# Substitutions in a minibinder against an MmcQ/YjbR family protein

The target was an MmcQ/YjbR family DNA-binding protein from Bacteroidota.

Target sequence: MNTEEFRDLCLSLPFVTEDTPFDETTVVYRLRDKIFACIPTDQPMMVVLKCDESLALDLRERYPSVEGAWHWNKKYWNQIFLDGSVPDELLGNLIRHAYNEVRSKLPKKQRLEIREQLPTVTEETFQ

Starting binder sequence: SIEELERQLADAQAYFVRMKARFAELQRRNPNLAPETVAARLKVMEKVAQEIEQLKRELAEAKAQ

Computed backbone of the complex, before any changes:
């Protein structure tokens, strides 16, 4: 998966917007006002994803390409190099995971509106 | 402040050491990494090295005040 494919997957999720809030090289993807993903365009083939704390630690132990995100809160943010060592299926699941981490913290009304737009929600995707 | 700059420098140096070790591990597991993958990783490492050198300059300037 390359950076363009990563971007397309992020934008495929409901209500996702793209903007550059810090500078022109830092592209973020939001659900409502909450960031769940980033492409730092001055750091080639690397992306940033929000992640549950325990899953983030597990991924960092398993994949040399996954690390606590530089300049982000490493407790909840991974950086991932797009070097082929993280399978595309897992990366797609991590994008959806990041989205759901943000969605889970929205007010109940907003969470229900988003659920109606998601065609499938499966718990098995993180095997 | 000097203390904040010292903390930022220590964090950046620790990050650089970790990145280097993780890249070495990736190369051991995948000895035939594509050249563009290697080049991308080296560019990110170079960016961190530049941040370290900038922090060193800022710290030296702050101590000279």
């Amino acid at each position: 998966m390359n950076t363009e494919e990563f971007r397309d997957l992020c934008l495929s999720l409901p209500f996702v917007t793209e903007d550059t809030p810090f500078d022109e090289t830092t592209v973020v993807y939001r659900l409502r006002d909450k960031i769940f993903a980033c492409i730092p365009t001055d750091q080639p083939m690397m992306v940033v994803l929000k992640c549950d704390e325990s899953l983030a630690l597990d991924l960092r132990e398993r994949y040399p390409s996954v690390e606590g995100a530089w300049h982000w809160n490493k407790k909840y943010w991974n950086q991932i190099f797009l070097d082929g060592s993280v399978p595309d299926e897992l990366l797609g699941n991590l994008i959806r995971h990041a989205y759901n981490e943000v969605r889970s913290k929205l007010p109940k009304k907003q969470r229900l509106e988003i659920r109606e737009q998601l065609p499938t929600v499966t718990e098995e995707t993180f095997q | 402040s000097i203390e904040e700059l010292e903390r930022q420098l220590a964090d950046a140096q620790a990050y650089f050491v970790r990145m280097k070790a993780r890249f070495a591990e990736l190369q051991r597991r995948n000895p035939n990494l594509a050249p563009e993958t290697v080049a991308a990783r080296l560019k990110v490492m170079e960016k961190v090295a530049q941040e370290i050198e900038q922090l060193k300059r800022e710290l030296a300037e702050a101590k000279a005040q």

All structures and outcomes were computed rather than measured, with each judgment of binding resting on a predicted score for the interface.

## Design 1: R41->W and V44->T

On the binder's second helix, R41 lay against target F81 and formed a salt bridge with target D83, while V44 touched target Q43 and F81. With tryptophan and threonine in their places, the modelled interaction became much weaker, and the binder could not be placed reliably. Lost charge, added bulk or a hydroxyl beside F81 could each have been responsible.

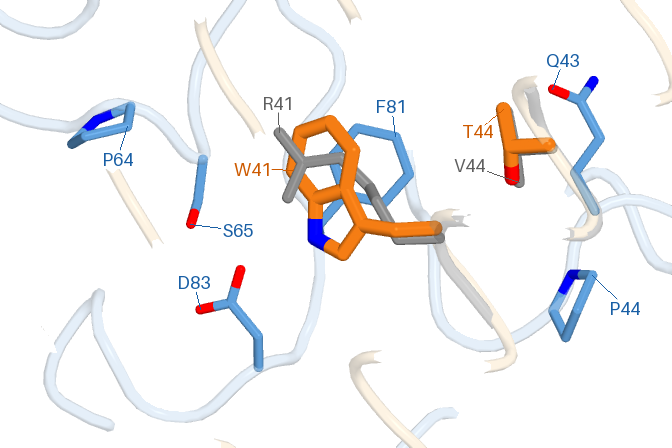
R41->W and V44->T overlaid on the earlier pose near target Q43, F81 and D83, with old side chains gray, new ones orange and target residues blue. These views use one predicted model apiece and draw its polar contacts as dashes; the description keeps to bonds found in a majority of the models.

## Design 2: E25->K and E51->D

Binder E25, on the first helix, rested on target P64, and binder E51, on the second, hydrogen-bonded to target W70 and H71. Substituting both was predicted to impair binding. D51 kept those bonds, but K25 found no stable partner, and nearby binder L26 and R29 lost their packing against the target. That suggested trouble around position 25, although neither substitution was tested alone.

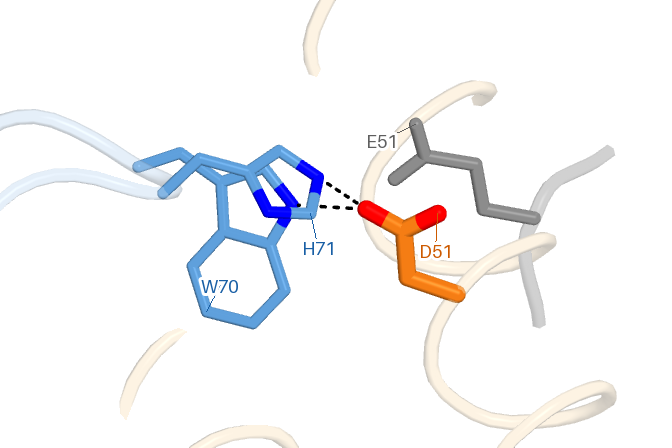
E51->D beside target W70 and H71.

## Design 3: Y15->R and R22->K

In the binder's first helix, Y15 contacted target W70 and hydrogen-bonded to target Q79. Binder R22 bonded to the target backbone at R60, Y63 and V66, touched P64 and paired with E67. The double substitution was far inferior by the score. No dependable complex emerged to show which change had done the damage.

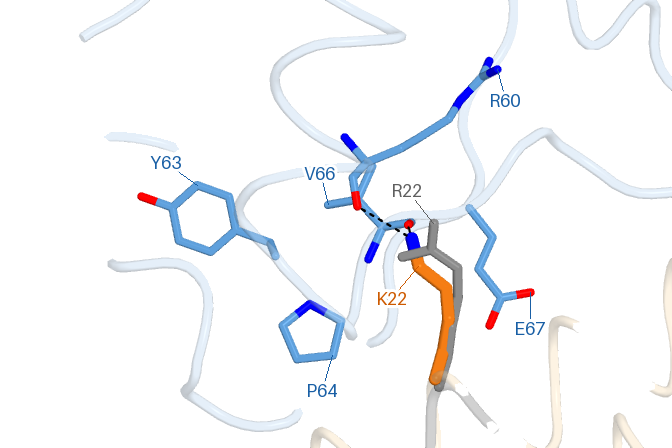
R22->K among target R60, Y63, P64, V66 and E67.

## Design 4: D11->P and L26->I

Binder D11 only grazed target W70, whereas L26, further along the first helix, leaned on target D83. These substitutions were predicted to impair binding severely, and the binder's position became uncertain. Proline lacks the amide hydrogen a helix needs, making it the likelier culprit, though branched isoleucine may also have fitted poorly.

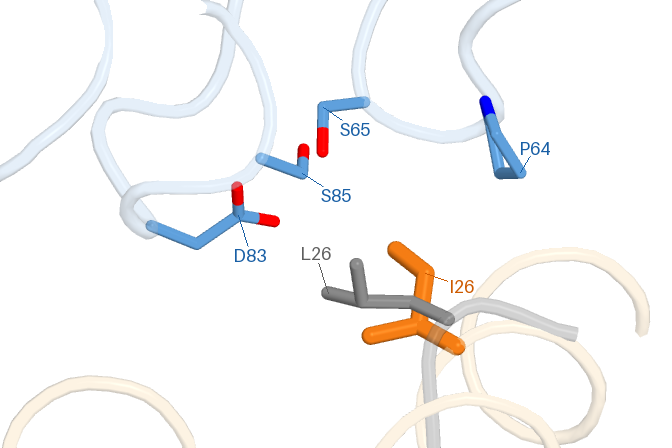
L26->I near target P64, S65, D83 and S85.

## Design 5: Y15->R and A40->G

Arginine again replaced binder Y15, the partner of target W70 and Q79, while glycine replaced A40, which sat on the second helix against target P44 and M45. The modelled interaction weakened sharply, leaving no trustworthy arrangement. A second loss involving R15 hinted that W70 preferred a ring beside it, but glycine also removed a methyl group and may have loosened the helix.

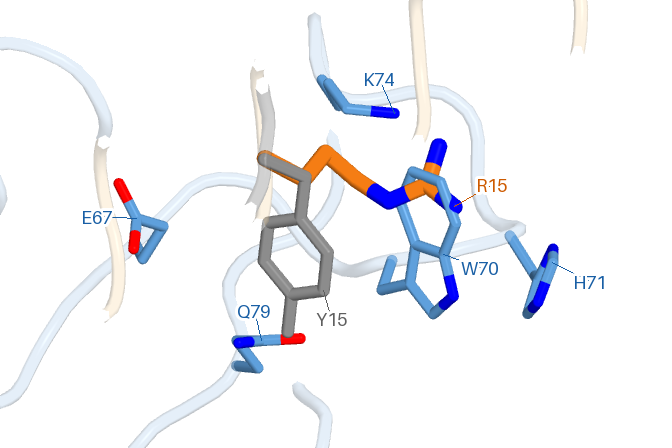
Y15->R superimposed on the earlier pose, with target E67, W70 and Q79.

## Design 6: A12->L and R41->K

A12, on the binder's first helix, lay against target W70, and binder R41 engaged target F81 and D83. By the score, this design was greatly inferior, and its docking was unresolved. Leucine may have crowded W70, or lysine may have been a poor stand-in for arginine's flat guanidinium group.

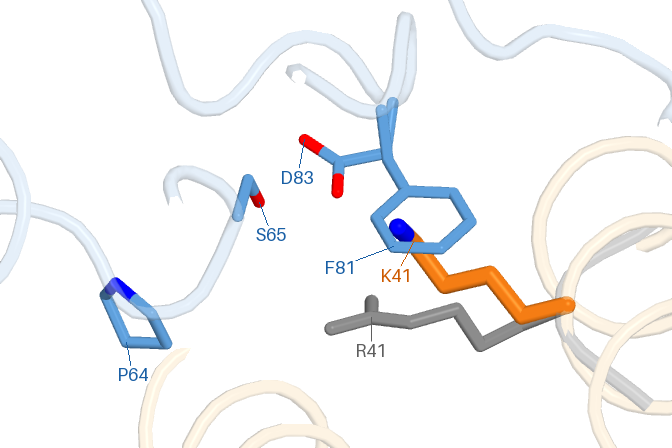
R41->K laid onto the earlier pose near target F81 and D83.

## Design 7: A40->E

Here the only change was at binder A40, whose methyl group met target P44 and M45. Glutamate was predicted to impair binding heavily. With no reliable complex to inspect, the simplest inference was that this close, largely nonpolar contact could not accommodate a long, charged side chain.

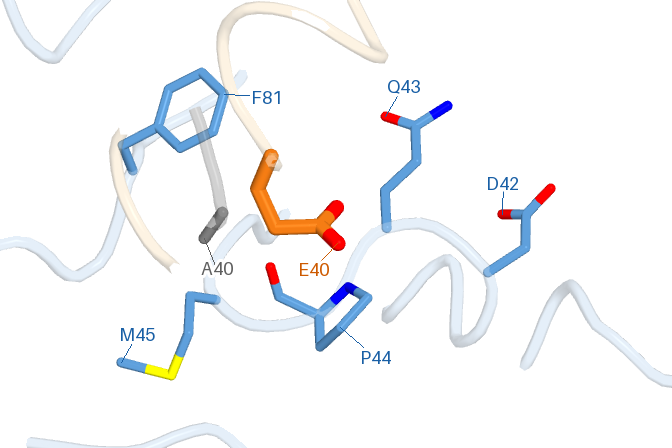
A40->E facing target Q43, P44 and M45.

## Design 8: R18->N and T37->W

Binder R18, on the first helix, formed a salt bridge with target E67, and binder T37, on the second, touched target D83. The modelled interaction got weaker. W37 spread across target M45, L82 and D83, but N18 made no lasting contact, and binder R41 switched its salt bridge from D83 to E67. The added packing apparently did not make up for the disturbed charge pairs.

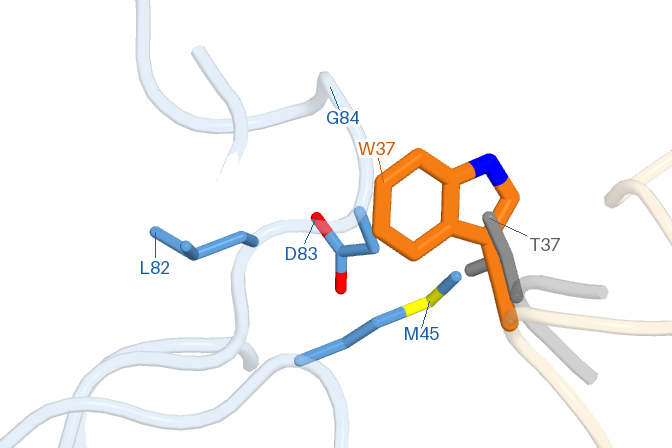
T37->W with target M45, L82 and D83.

## Design 9: R22->K and E25->Y

Binder R22 and E25 both touched target P64, with R22 also holding E67 and the neighboring target backbone. The resulting design was inferior by the score. K22 kept the salt bridge and the bonds to R60 and V66, but not Y63, and Y25 rested on P64. Binder L26 and R29 lost packing as in design 2, suggesting that replacing E25 unsettled this end of the helix.

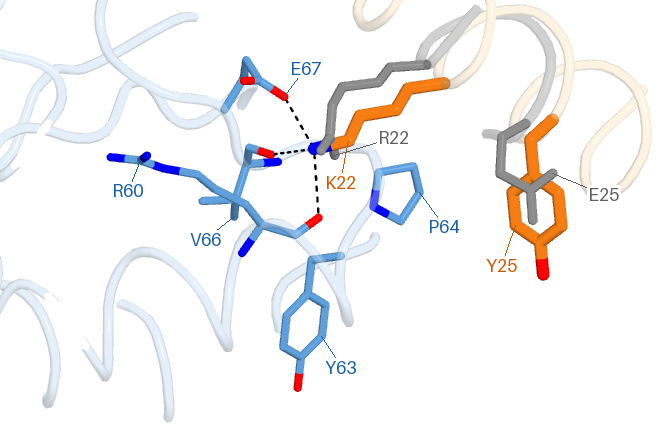
R22->K and E25->Y around target R60, P64 and E67.

## Design 10: R22->K

Lysine now replaced binder R22 on its own, at the site formed by target E67, P64 and the nearby backbone. This was predicted to improve binding, and it became the working design.

K22 retained the E67 salt bridge and the backbone bonds to R60 and V66. Binder M19 gained contact with target E67 and F81, and binder L26 with P64, although binder R41 lost its bridge to target D83. The slimmer cation may have let the first helix settle more snugly. In hindsight, the losses in designs 3 and 9 pointed to Y15->R and E25->Y.

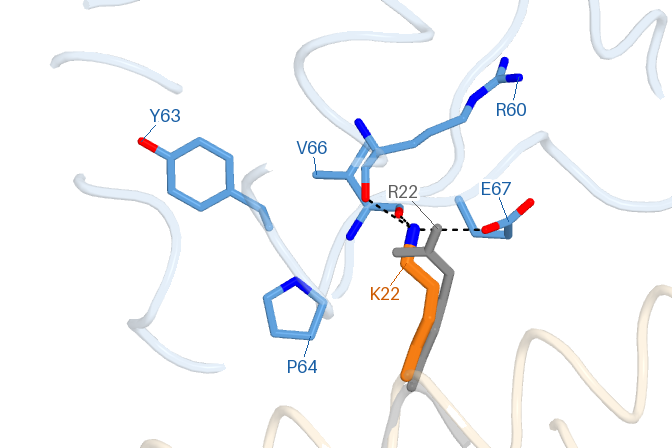
R22->K beside target R60, P64, V66 and E67.

## Design 11: R18->Q and R41->A

In the working design, R18 paired with target E67, while R41 lay on target F81 and hydrogen-bonded to the backbone of target P64. Replacing both arginines made the modelled interaction far weaker, with no convincing placement of the binder. Removing two positive charges near an acidic surface, along with packing on F81, was a plausible cause.

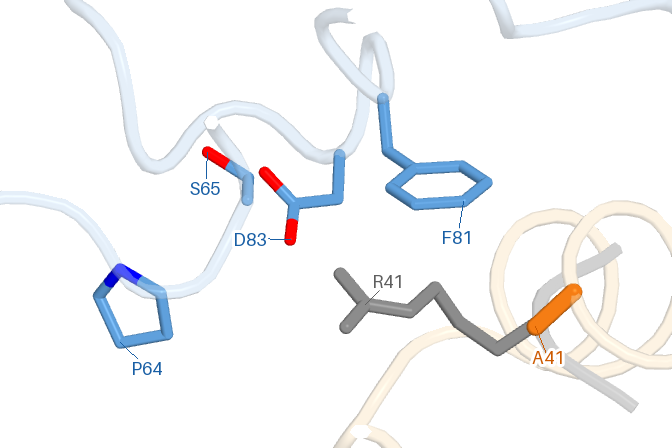
R41->A near target P64, F81 and D83.

## Design 12: R41->Y

Tyrosine alone took over from binder R41, next to target F81 and the P64 backbone. The substitution was predicted to impair binding. Y41 still touched F81 and hydrogen-bonded to target D83, but the backbone bond disappeared, and binder E36 and A40 came away from target M45. A ring seemed to reproduce only part of arginine's role.

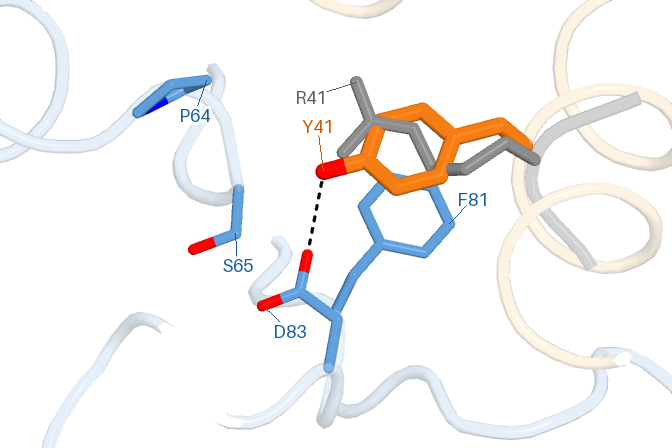
R41->Y with target P64, F81 and D83.

## Design 13: R18->N and V44->Y

Binder R18 held its salt bridge to target E67, and binder V44 touched target F81. With both substituted, the score was essentially unchanged, so the working design stayed. Y44 reached target Q43, M46, Q79 and F81 and hydrogen-bonded to Q79. Meanwhile N18 had no consistent partner, and binder K22 also lost its bridge to E67. A gain on one helix may have cancelled a loss on the other.

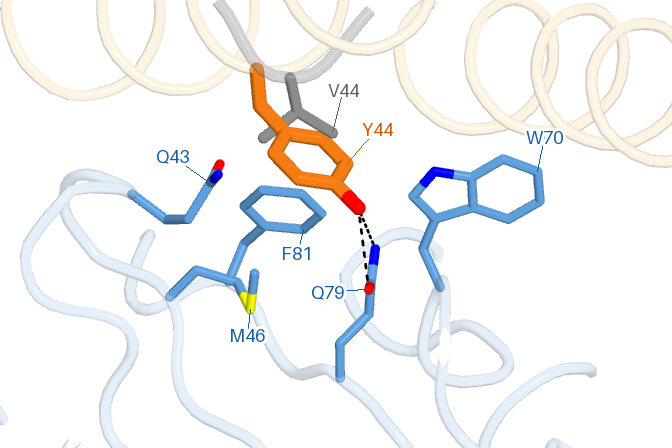
V44->Y among target Q43, M46, Q79 and F81.

## Design 14: D11->M and T37->W

Both binder residues were now peripheral, with D11 brushing target W70 and T37 skimming target M45 and D83. The design proved far inferior by the score and gave no credible binding geometry. The contacts did not explain so large a loss, particularly as W37 had been accommodated in design 8.

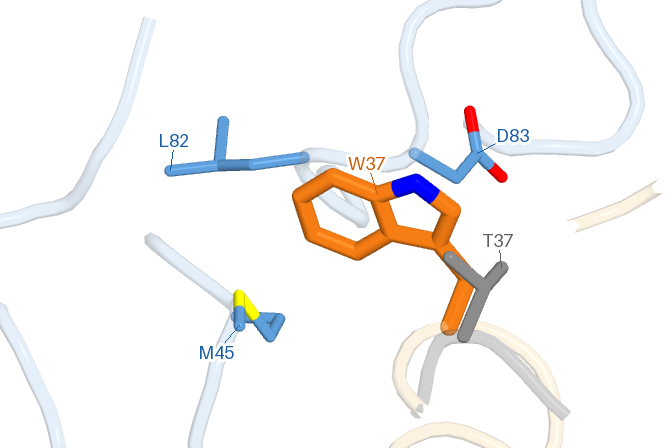
T37->W next to target M45, L82 and D83.

## Design 15: M19->F

M19, on the binder's first helix, nestled against target E67 and F81. Phenylalanine weakened the modelled interaction drastically, and the complex was no longer well defined. Flexible methionine probably fitted a space that a broad, rigid ring could not.

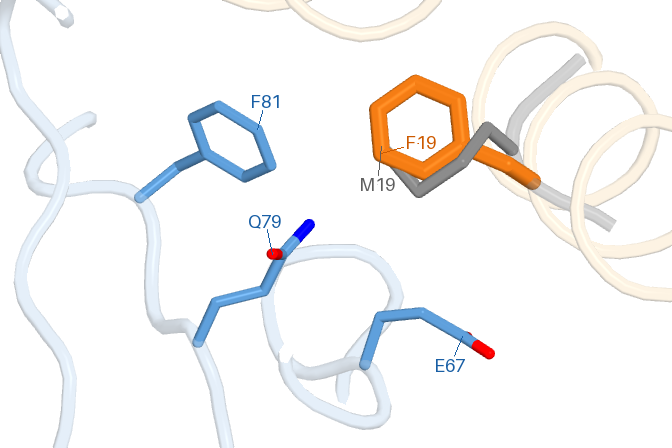
M19->F facing target E67, Q79 and F81.

## Design 16: T37->V and K43->H

Binder T37 lay at the fringe of target M45 and D83. On the same helix, K43 touched target P44 and bonded to the backbone of target D42. The modelled interaction grew stronger, and both substitutions entered the working design. V37 made fuller contact with M45 and D83, while H43 preserved lysine's interactions. Exchanging threonine's hydroxyl for a methyl likely suited M45, though histidine may have contributed too.

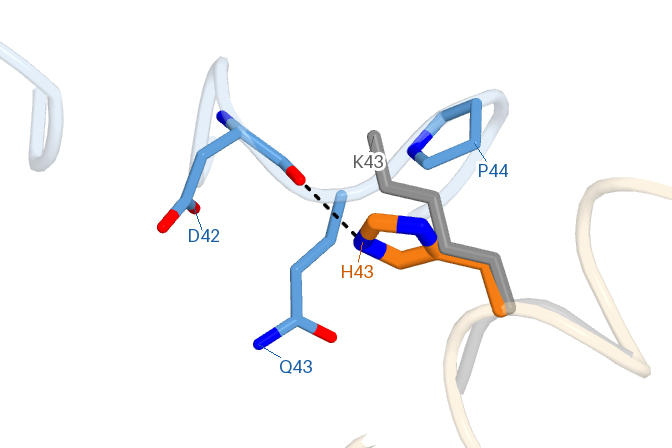
K43->H alongside target D42, Q43 and P44.

## Design 17: Y15->H and V44->Y

Binder Y15 touched target W70 and Q79, hydrogen-bonding to the latter, and binder V44 rested on target F81. Together the substitutions were predicted to improve binding, and both were kept. H15 stayed on W70 but released Q79. Y44 took up the Q79 hydrogen bond and covered target Q43, M46 and F81, while the backbones of binder A40 and Y44 bonded to Q43. The smaller ring at 15 may have complemented the larger residue at 44, but their effects were not separated.

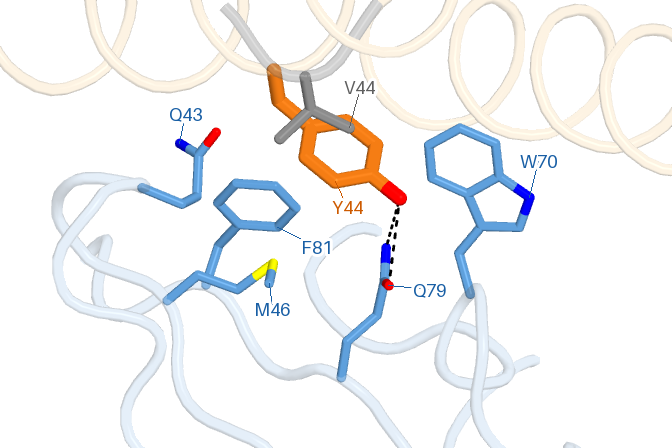
V44->Y with target Q43, M46, W70, Q79 and F81.

## The final design and what the target favored

Design 17 was the best overall, far superior to the start by the score and with a confidently predicted interface. It carried Y15->H, R22->K, T37->V, K43->H and V44->Y.

Final binder sequence: SIEELERQLADAQAHFVRMKAKFAELQRRNPNLAPEVVAARLHYMEKVAQEIEQLKRELAEAKAQ

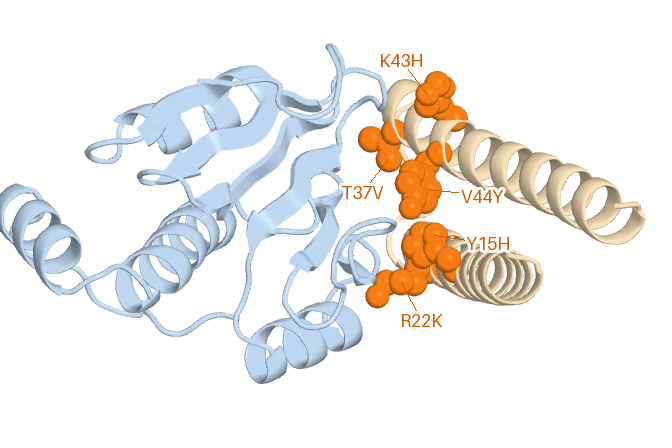
The final complex, with the target pale blue, the binder pale orange and side chains that differ from the start as orange spheres.

On the binder's first helix, the predictions favored a ring at 15 against target W70, flexible methionine at 19 beside target F81, and lysine at 22 to engage the target backbone and, with binder R18, target E67. Glutamate at 25 appeared worth keeping.

On the second helix, they favored alanine at 40 against target P44 and M45, and arginine at 41 spanning target F81 and the P64 backbone. As members of paired substitutions, valine at 37, histidine at 43 and a tyrosine at 44 reaching target Q79 also fared well.

The clearest things to avoid, each predicted to impair binding by itself, were phenylalanine at binder position 19, glutamate at 40 and tyrosine at 41. Paired changes argued less directly against arginine at 15, lysine or tyrosine at 25, tryptophan at 37, and proline or glycine within the helices.